The target is a plastocyanin-like domain-containing protein from a Chloroflexota bacterium, possibly just one domain of it. Its site combines strands bearing exposed aromatic side chains with a loop rich in proline and arginine.

Target sequence: MSLHDSDPVFPAWIDVGTGATVRWTNYGSAPQILRSGTPERPRPFFTAWIPPDASFSYTFTRTGTFEFFLQAHPEVQGKVTIR

The starting binder, an antibody Fv: VH: DVQLQESGPSLVKPSQTLSLTCSVTGDSISSDYWSWIRKFPGNRLEYMGYVFYYDDTFYNPSLKSRISITRDTSKNQYYLDLNSVTTEDTATYYCANSLFDYWGQGTLVTVSA VL: DIVLTQSPATLSVTPGNSVSLSCRASQSIQFQLHWYQQKSHESPRLLIKAASMLDSGIPSRFSGSGSGTDFTLSINSVETEDFGMYFCQQHLIELVTFGGGTKLEIK

Backbone model:
């Protein structure tokens, strides 16, 4: 998944199998804080600081749909569905 | 600015329940999740757990049978209860926010007969 | 659990000299390593986020580096206010863990 400052995340939603590792890469110029949940209801599953040109990887071990957002750009949201 | 302040007794007898309050100002506790951390004599830090929406919690497995973290959004406070304490629970107790960028000043709790 | 091992346990330094503190993780934590300073009778103070990102208001003599399992906090030209405890923390997983600390003291 690609992060670029306040641009929409790409792809904004993926559907993968249990045990999949998802990678977020920050192609923007500013560091980002990636949080699970929504801006209105942040979830404590992961919180990651991602410097410019760096990546964060998370391995999902439970089924479900997991939302995420950027702390500095709460309109930048996405989903990971784990089957 | 978010400010956190621990309060509660400084002395607890063995086998009793240690109960602490964290008072939060500058933000609503309903908008995030909130943690307890303790520092033992000898400078070892231990994460105890958090409380979240609808009183969802996470507890350090080493404390799971003894710990309860609760909140009262109307008072903007959250609480630590640690049951059946021993002298090994003597520590400075801290409250902190989800990003650990705001901490309370800490309160020393001594467990002594 | 992710174990963080800090070394040395104590580091004696004359003000004006530079030092480096080590934190090693038992498994990869990517960049999710944070550094805290704690002086006597104070709460922990966040210094460095995500291995290398200085927190707001932290002096530029502090710097951090590393990723994966090996991390370093460097203090260039130590000042008298820098003496105290330094802890690393991982928050990659829900069970947050801390290193055992490095005491920075005057030589």

Residues are numbered sequentially along each chain, not by an antibody convention. Those marked heavy-chain or light-chain are the binder's, and the rest are the target's. All structures and outcomes here are computed, not measured. Each design is compared with the working design, the best so far.

If we introduced heavy-chain Y33R and L99H with light-chain Q32L, should we expect the binder to improve?

Prediction: No, expect a large decline. Originally, heavy-chain Y33 rests on P44, heavy-chain L99 meets W49, and light-chain Q32 hydrogen-bonds to the W49 backbone. The variant cannot be placed reliably, and no single change can be blamed.

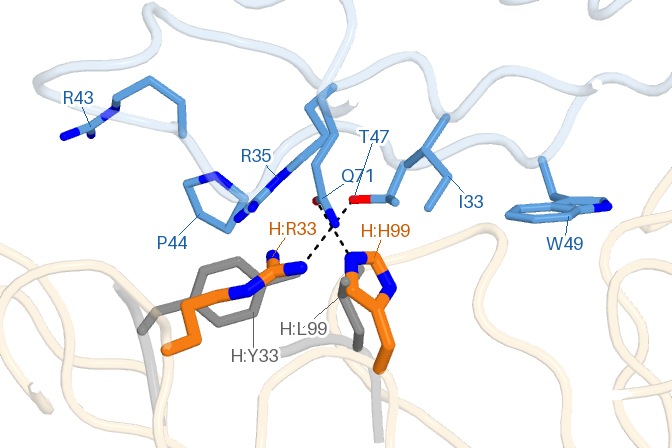
Heavy-chain L99H and Y33R near P44 and W49, with old side chains gray, new ones orange and target residues blue. Throughout, dashed lines are the polar contacts of just the one model drawn; the description keeps to bonds found in a majority of the models.

Suppose heavy-chain S98G were present. Would this become a poorer binder?

Prediction: Yes, a poorer one. The serine hydrogen-bonds to R35, while the glycine variant's placement is uncertain. Losing the hydroxyl, or loosening CDR-H3, may be responsible.

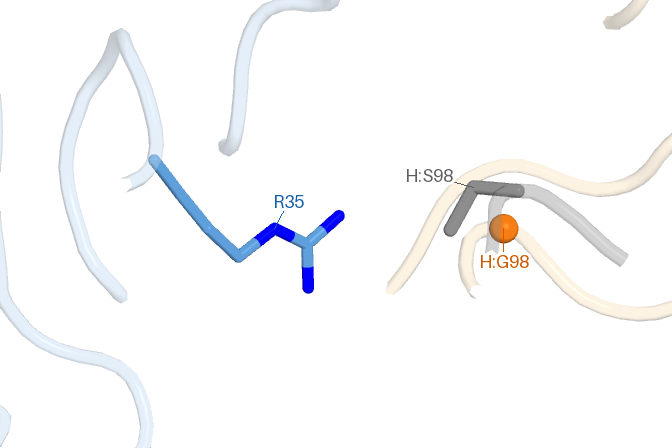
Heavy-chain S98G beside R35.

Hypothetically, would light-chain H91Q make binding worse or better?

Prediction: Better. The histidine in CDR-L3 only grazes T47, whereas the more flexible glutamine settles against W49. Heavy-chain D56 also gains a salt bridge to R43. The change joins the working design.

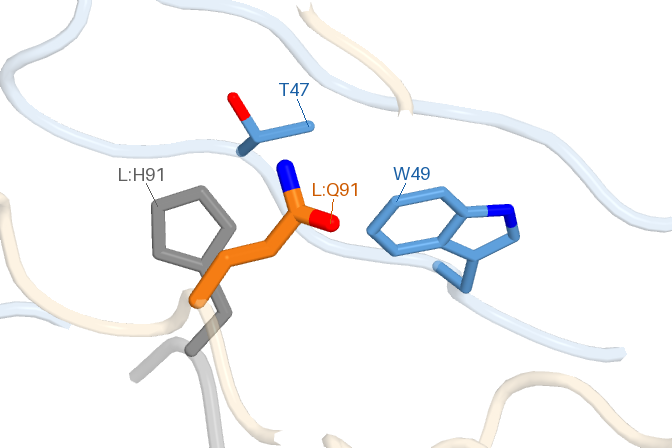
Light-chain H91Q with T47 and W49.

Say whether light-chain Q32W raises binding.

Prediction: It doesn't; it lowers it sharply. This CDR-L1 glutamine lies against A48 and W49 and hydrogen-bonds to the latter's backbone. With tryptophan, no dependable arrangement emerges, suggesting that its bulky rings cannot reproduce that close polar fit.

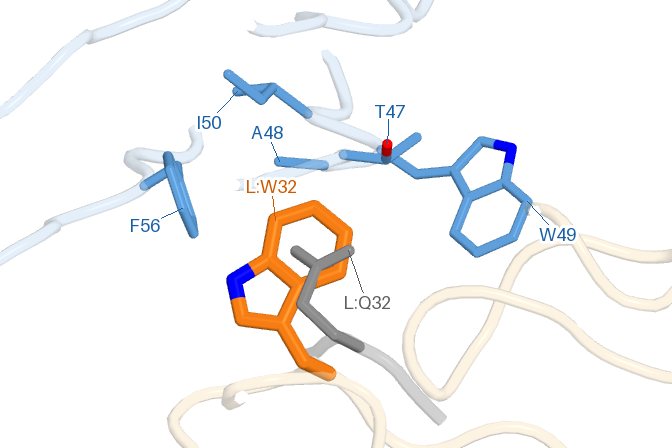
Light-chain Q32W near A48, W49 and F56.

If heavy-chain S31D, Y50L and S98L were made, would binding suffer?

Prediction: Yes, severely. Heavy-chain S31 skims the target loop, Y50 of the same chain covers P44, and heavy-chain S98 bonds to R35. The variant's position is unresolved. Removing that serine's hydroxyl again may contribute, but the effects cannot be separated.

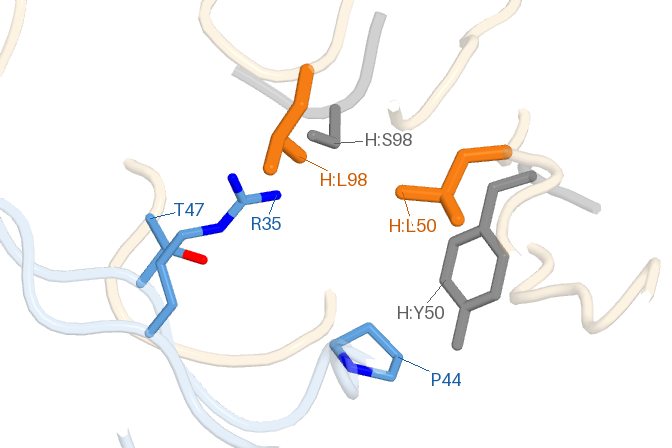
Heavy-chain S98L and Y50L near R35 and P44.

Imagine a version differing from the working design only by heavy-chain D32E and F52D. How would its affinity compare?

Prediction: Roughly unchanged. Glutamate keeps the salt bridge to R35, while the new aspartate gives up phenylalanine's contacts with R41, P42 and R43. Neighboring heavy-chain tyrosines gain contacts with R41, but heavy-chain D56 loses R43. Gains and losses may cancel, and neither change is kept.

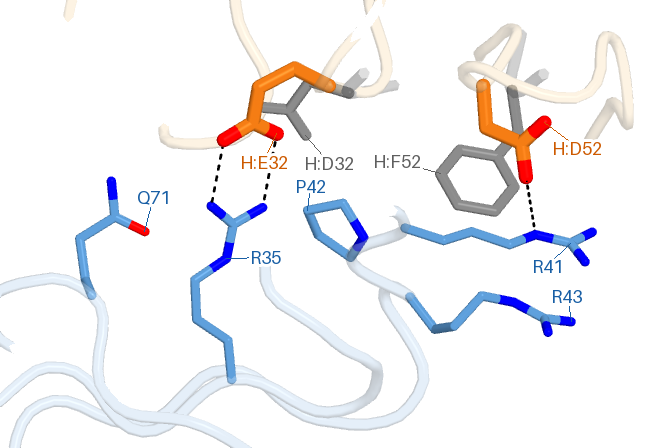
Heavy-chain D32E and F52D with R35, R41, P42 and R43.

If we introduced heavy-chain L99W and light-chain Q91M, should we expect improvement?

Prediction: No, expect a steep decline. The leucine nestles among I33, R35, W49 and Q71, and the glutamine adjoins W49. The variant has no trustworthy placement. Tryptophan may overcrowd this spot, though methionine could also be responsible.

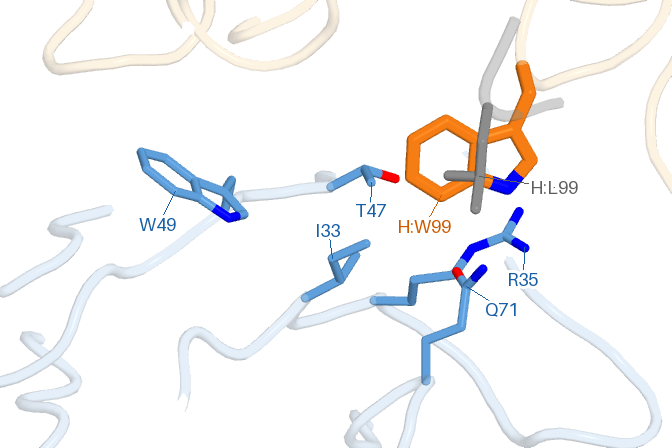
Heavy-chain L99W among I33, R35, W49 and Q71.

Suppose heavy-chain Y53V and Y54K and light-chain K49Q were present. Would this become a poorer binder?

Prediction: No, a better one. Valine retains little of the tyrosine's contact with R41, heavy-chain position 54 has no lasting partner before or after, and the framework glutamine meets W49 as lysine did. Heavy-chain D56 gains a salt bridge to R41, perhaps because smaller neighbors leave room. All three changes carry forward.

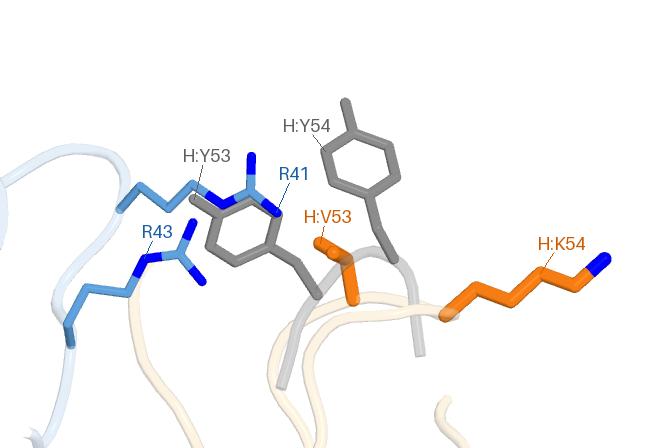
Heavy-chain Y53V and Y54K near R41 and R43.

Hypothetically, would heavy-chain S31T with light-chain L92A make binding worse or better?

Prediction: Worse. Threonine, like serine, only brushes the target loop. Alanine loses leucine's hydrophobic contact with F56, the likelier cause, even though light-chain Q32 now reaches that ring.

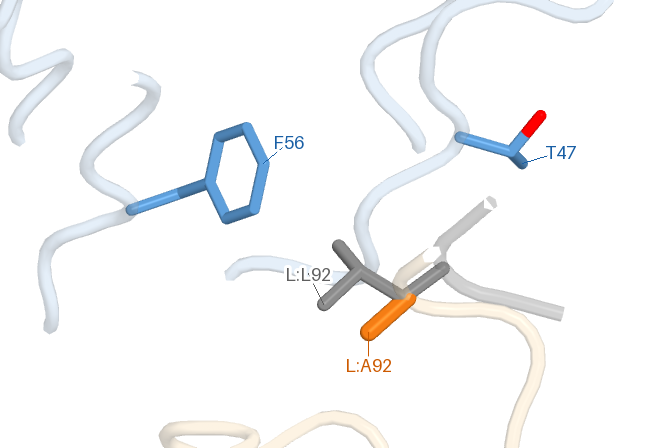
Light-chain L92A near T47 and F56.

Say whether heavy-chain Y33V, Y50E and D56Y together raise binding.

Prediction: They don't; they lower it greatly. Both original tyrosines leave P44, with valine moving to P42 and glutamate just reaching R35. The new tyrosine touches R41 but cannot replace aspartate's salt bridges to R41 and R43. The binder shifts, and heavy-chain D32 loses its bridge to R35.

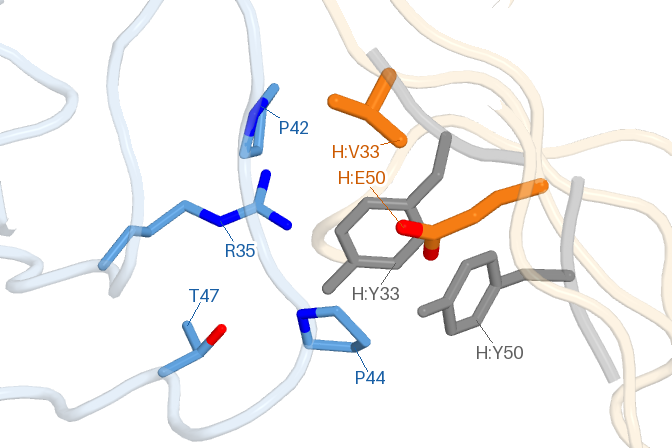
Heavy-chain Y33V and Y50E near R35, P42 and P44.

If heavy-chain D32E alone were made, would binding suffer?

Prediction: Yes, it would. The R35 salt bridge survives, but light-chain Q32 loses its packing against W49. The extra methylene may nudge the binder out of position, so matching charge appears insufficient here.

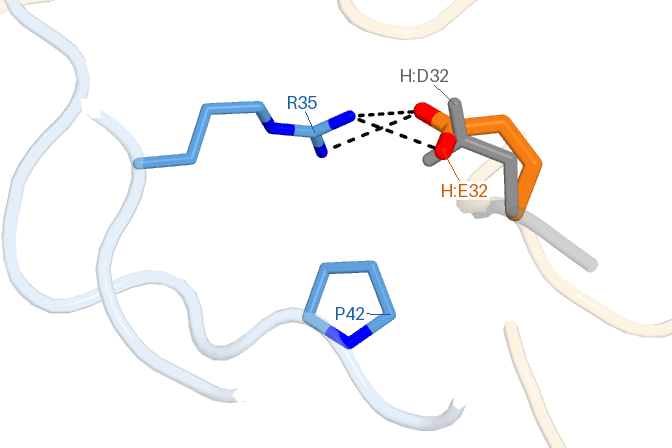
Heavy-chain D32E with R35 and P42.

Imagine a version differing only by heavy-chain Y50R and L99I. How would its affinity compare?

Prediction: Lower than the working design's. Arginine still lies against P44, while isoleucine meets W49 instead of leucine's partners I33 and Q71. Its different branching may fit less well, but neither change is tested alone.

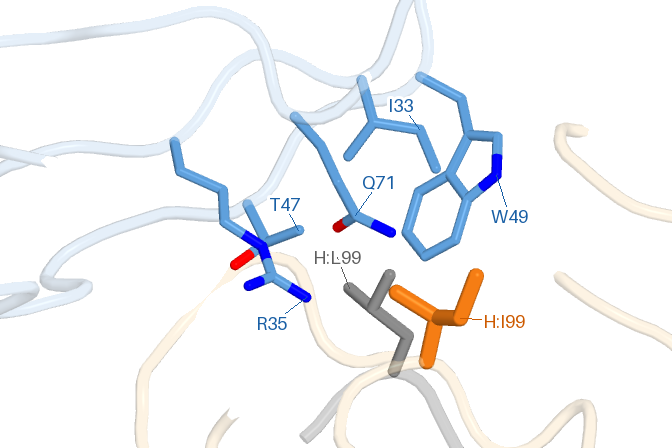
Heavy-chain L99I among I33, W49 and Q71.

If we introduced heavy-chain F52D alone, should we expect improvement?

Prediction: Yes, improvement is expected. Phenylalanine's packing against R41 and P42 gives way to salt bridges with R41 and R43, although heavy-chain D56 loses its own to R43. The change is kept. Earlier, this aspartate made no lasting contact when paired with heavy-chain D32E and flanked by tyrosines, so its value seems to depend on its surroundings.

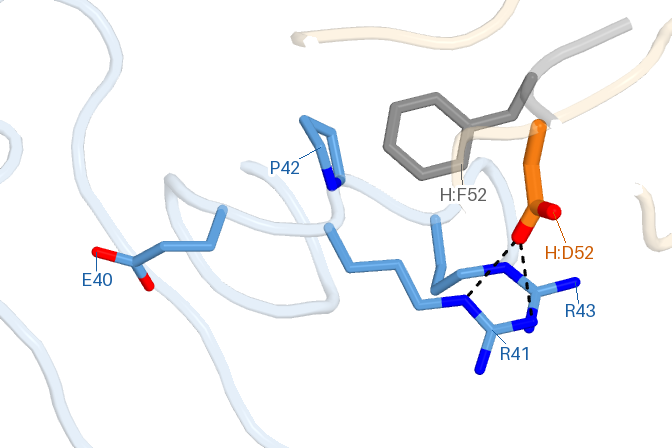
Heavy-chain F52D facing R41, P42 and R43.

Suppose heavy-chain K54E and light-chain Q49K were present. Would this become a poorer binder?

Prediction: No, about as good as before. Glutamate turns a close pairing of like charges into a salt bridge with R41, and either light-chain residue meets W49. The contacts don't explain why this brings no gain. The working design stands.

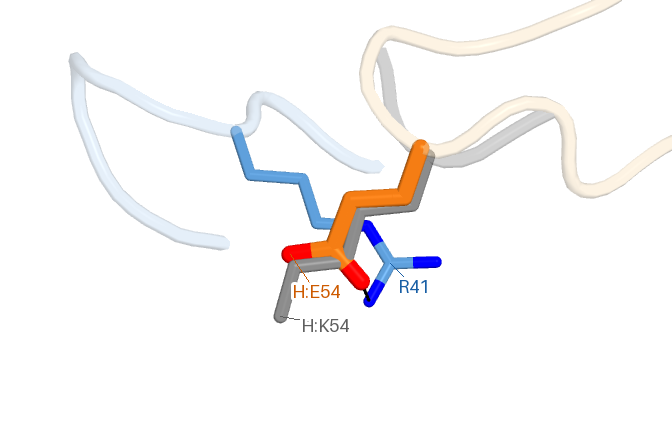
Heavy-chain K54E beside R41.

Hypothetically, would heavy-chain Y50K with light-chain I93Y make binding worse or better?

Prediction: Better. Lysine stays against P44 but loses the old tyrosine's hydrogen bond to R43. Where isoleucine hardly reached P44 and F45, the new tyrosine meets Y58. Light-chain L92 gains a backbone hydrogen bond to T47, light-chain E94 contacts P44, and heavy-chain D56 regains R43. A better-seated CDR-L3 may explain this, though the credit belongs to the pair. Both are kept.

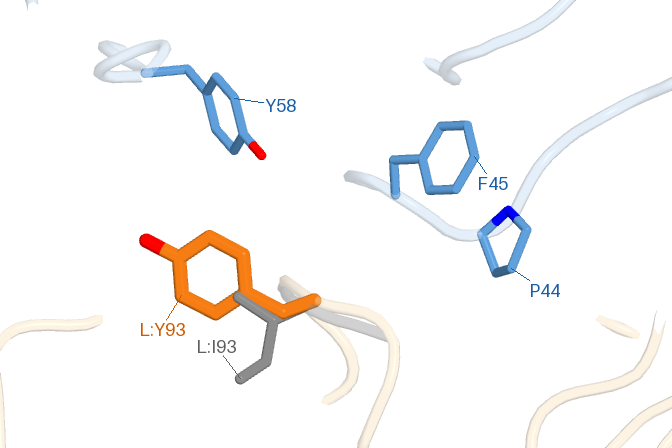
Light-chain I93Y with P44, F45 and Y58.

Say whether light-chain L92N raises binding.

Prediction: It doesn't; it lowers it drastically. Polar asparagine scarcely meets F56, and the backbone bond to T47 disappears. Light-chain Y93 also loses Y58, and light-chain E94 its backbone bond to P44. Leucine's hydrophobic contact probably steadies the whole loop, consistent with the alanine variant's decline.

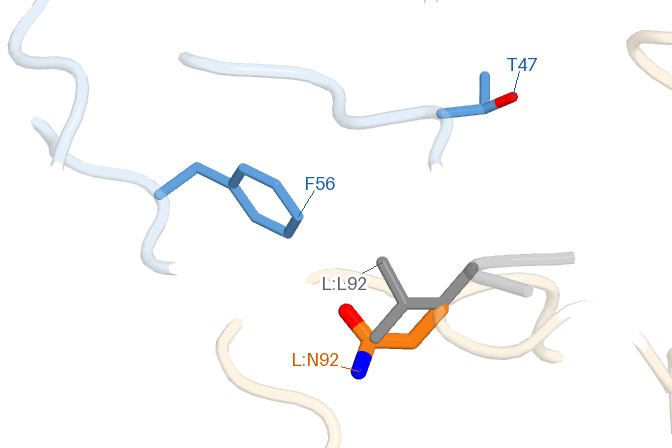
Light-chain L92N near T47 and F56.

The best design overall carries heavy-chain Y50K, F52D, Y53V and Y54K with light-chain K49Q, H91Q and I93Y. It is predicted to bind far better than the start, with a confidently modelled interface.

Final sequence: VH: DVQLQESGPSLVKPSQTLSLTCSVTGDSISSDYWSWIRKFPGNRLEYMGKVDVKDDTFYNPSLKSRISITRDTSKNQYYLDLNSVTTEDTATYYCANSLFDYWGQGTLVTVSA VL: DIVLTQSPATLSVTPGNSVSLSCRASQSIQFQLHWYQQKSHESPRLLIQAASMLDSGIPSRFSGSGSGTDFTLSINSVETEDFGMYFCQQQLYELVTFGGGTKLEIK

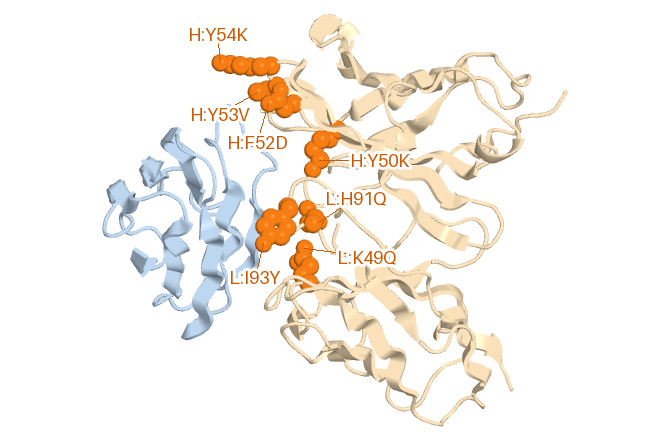
The final complex, with the target pale blue, the binder pale orange and side chains that differ from the start as orange spheres.

Against this target, the predictions favor short acidic side chains facing the arginines: aspartate at heavy-chain 32 for R35, and at heavy-chain 52 and 56 for R41 and R43. Serine at heavy-chain 98 adds a hydrogen bond to R35. Around W49, they favor glutamines at light-chain 32 and 91 and leucine at heavy-chain 99. F56 calls for leucine at light-chain 92. Tyrosine at heavy-chain 33 covers the proline-rich loop and tyrosine at light-chain 93 reaches Y58, although neither is tested alone.

The predictions argue against crowding W49 with tryptophan, lengthening heavy-chain D32, removing the hydroxyl of heavy-chain S98, or making light-chain 92 small or polar. An extra salt bridge at heavy-chain 54 shows no clear modelled benefit.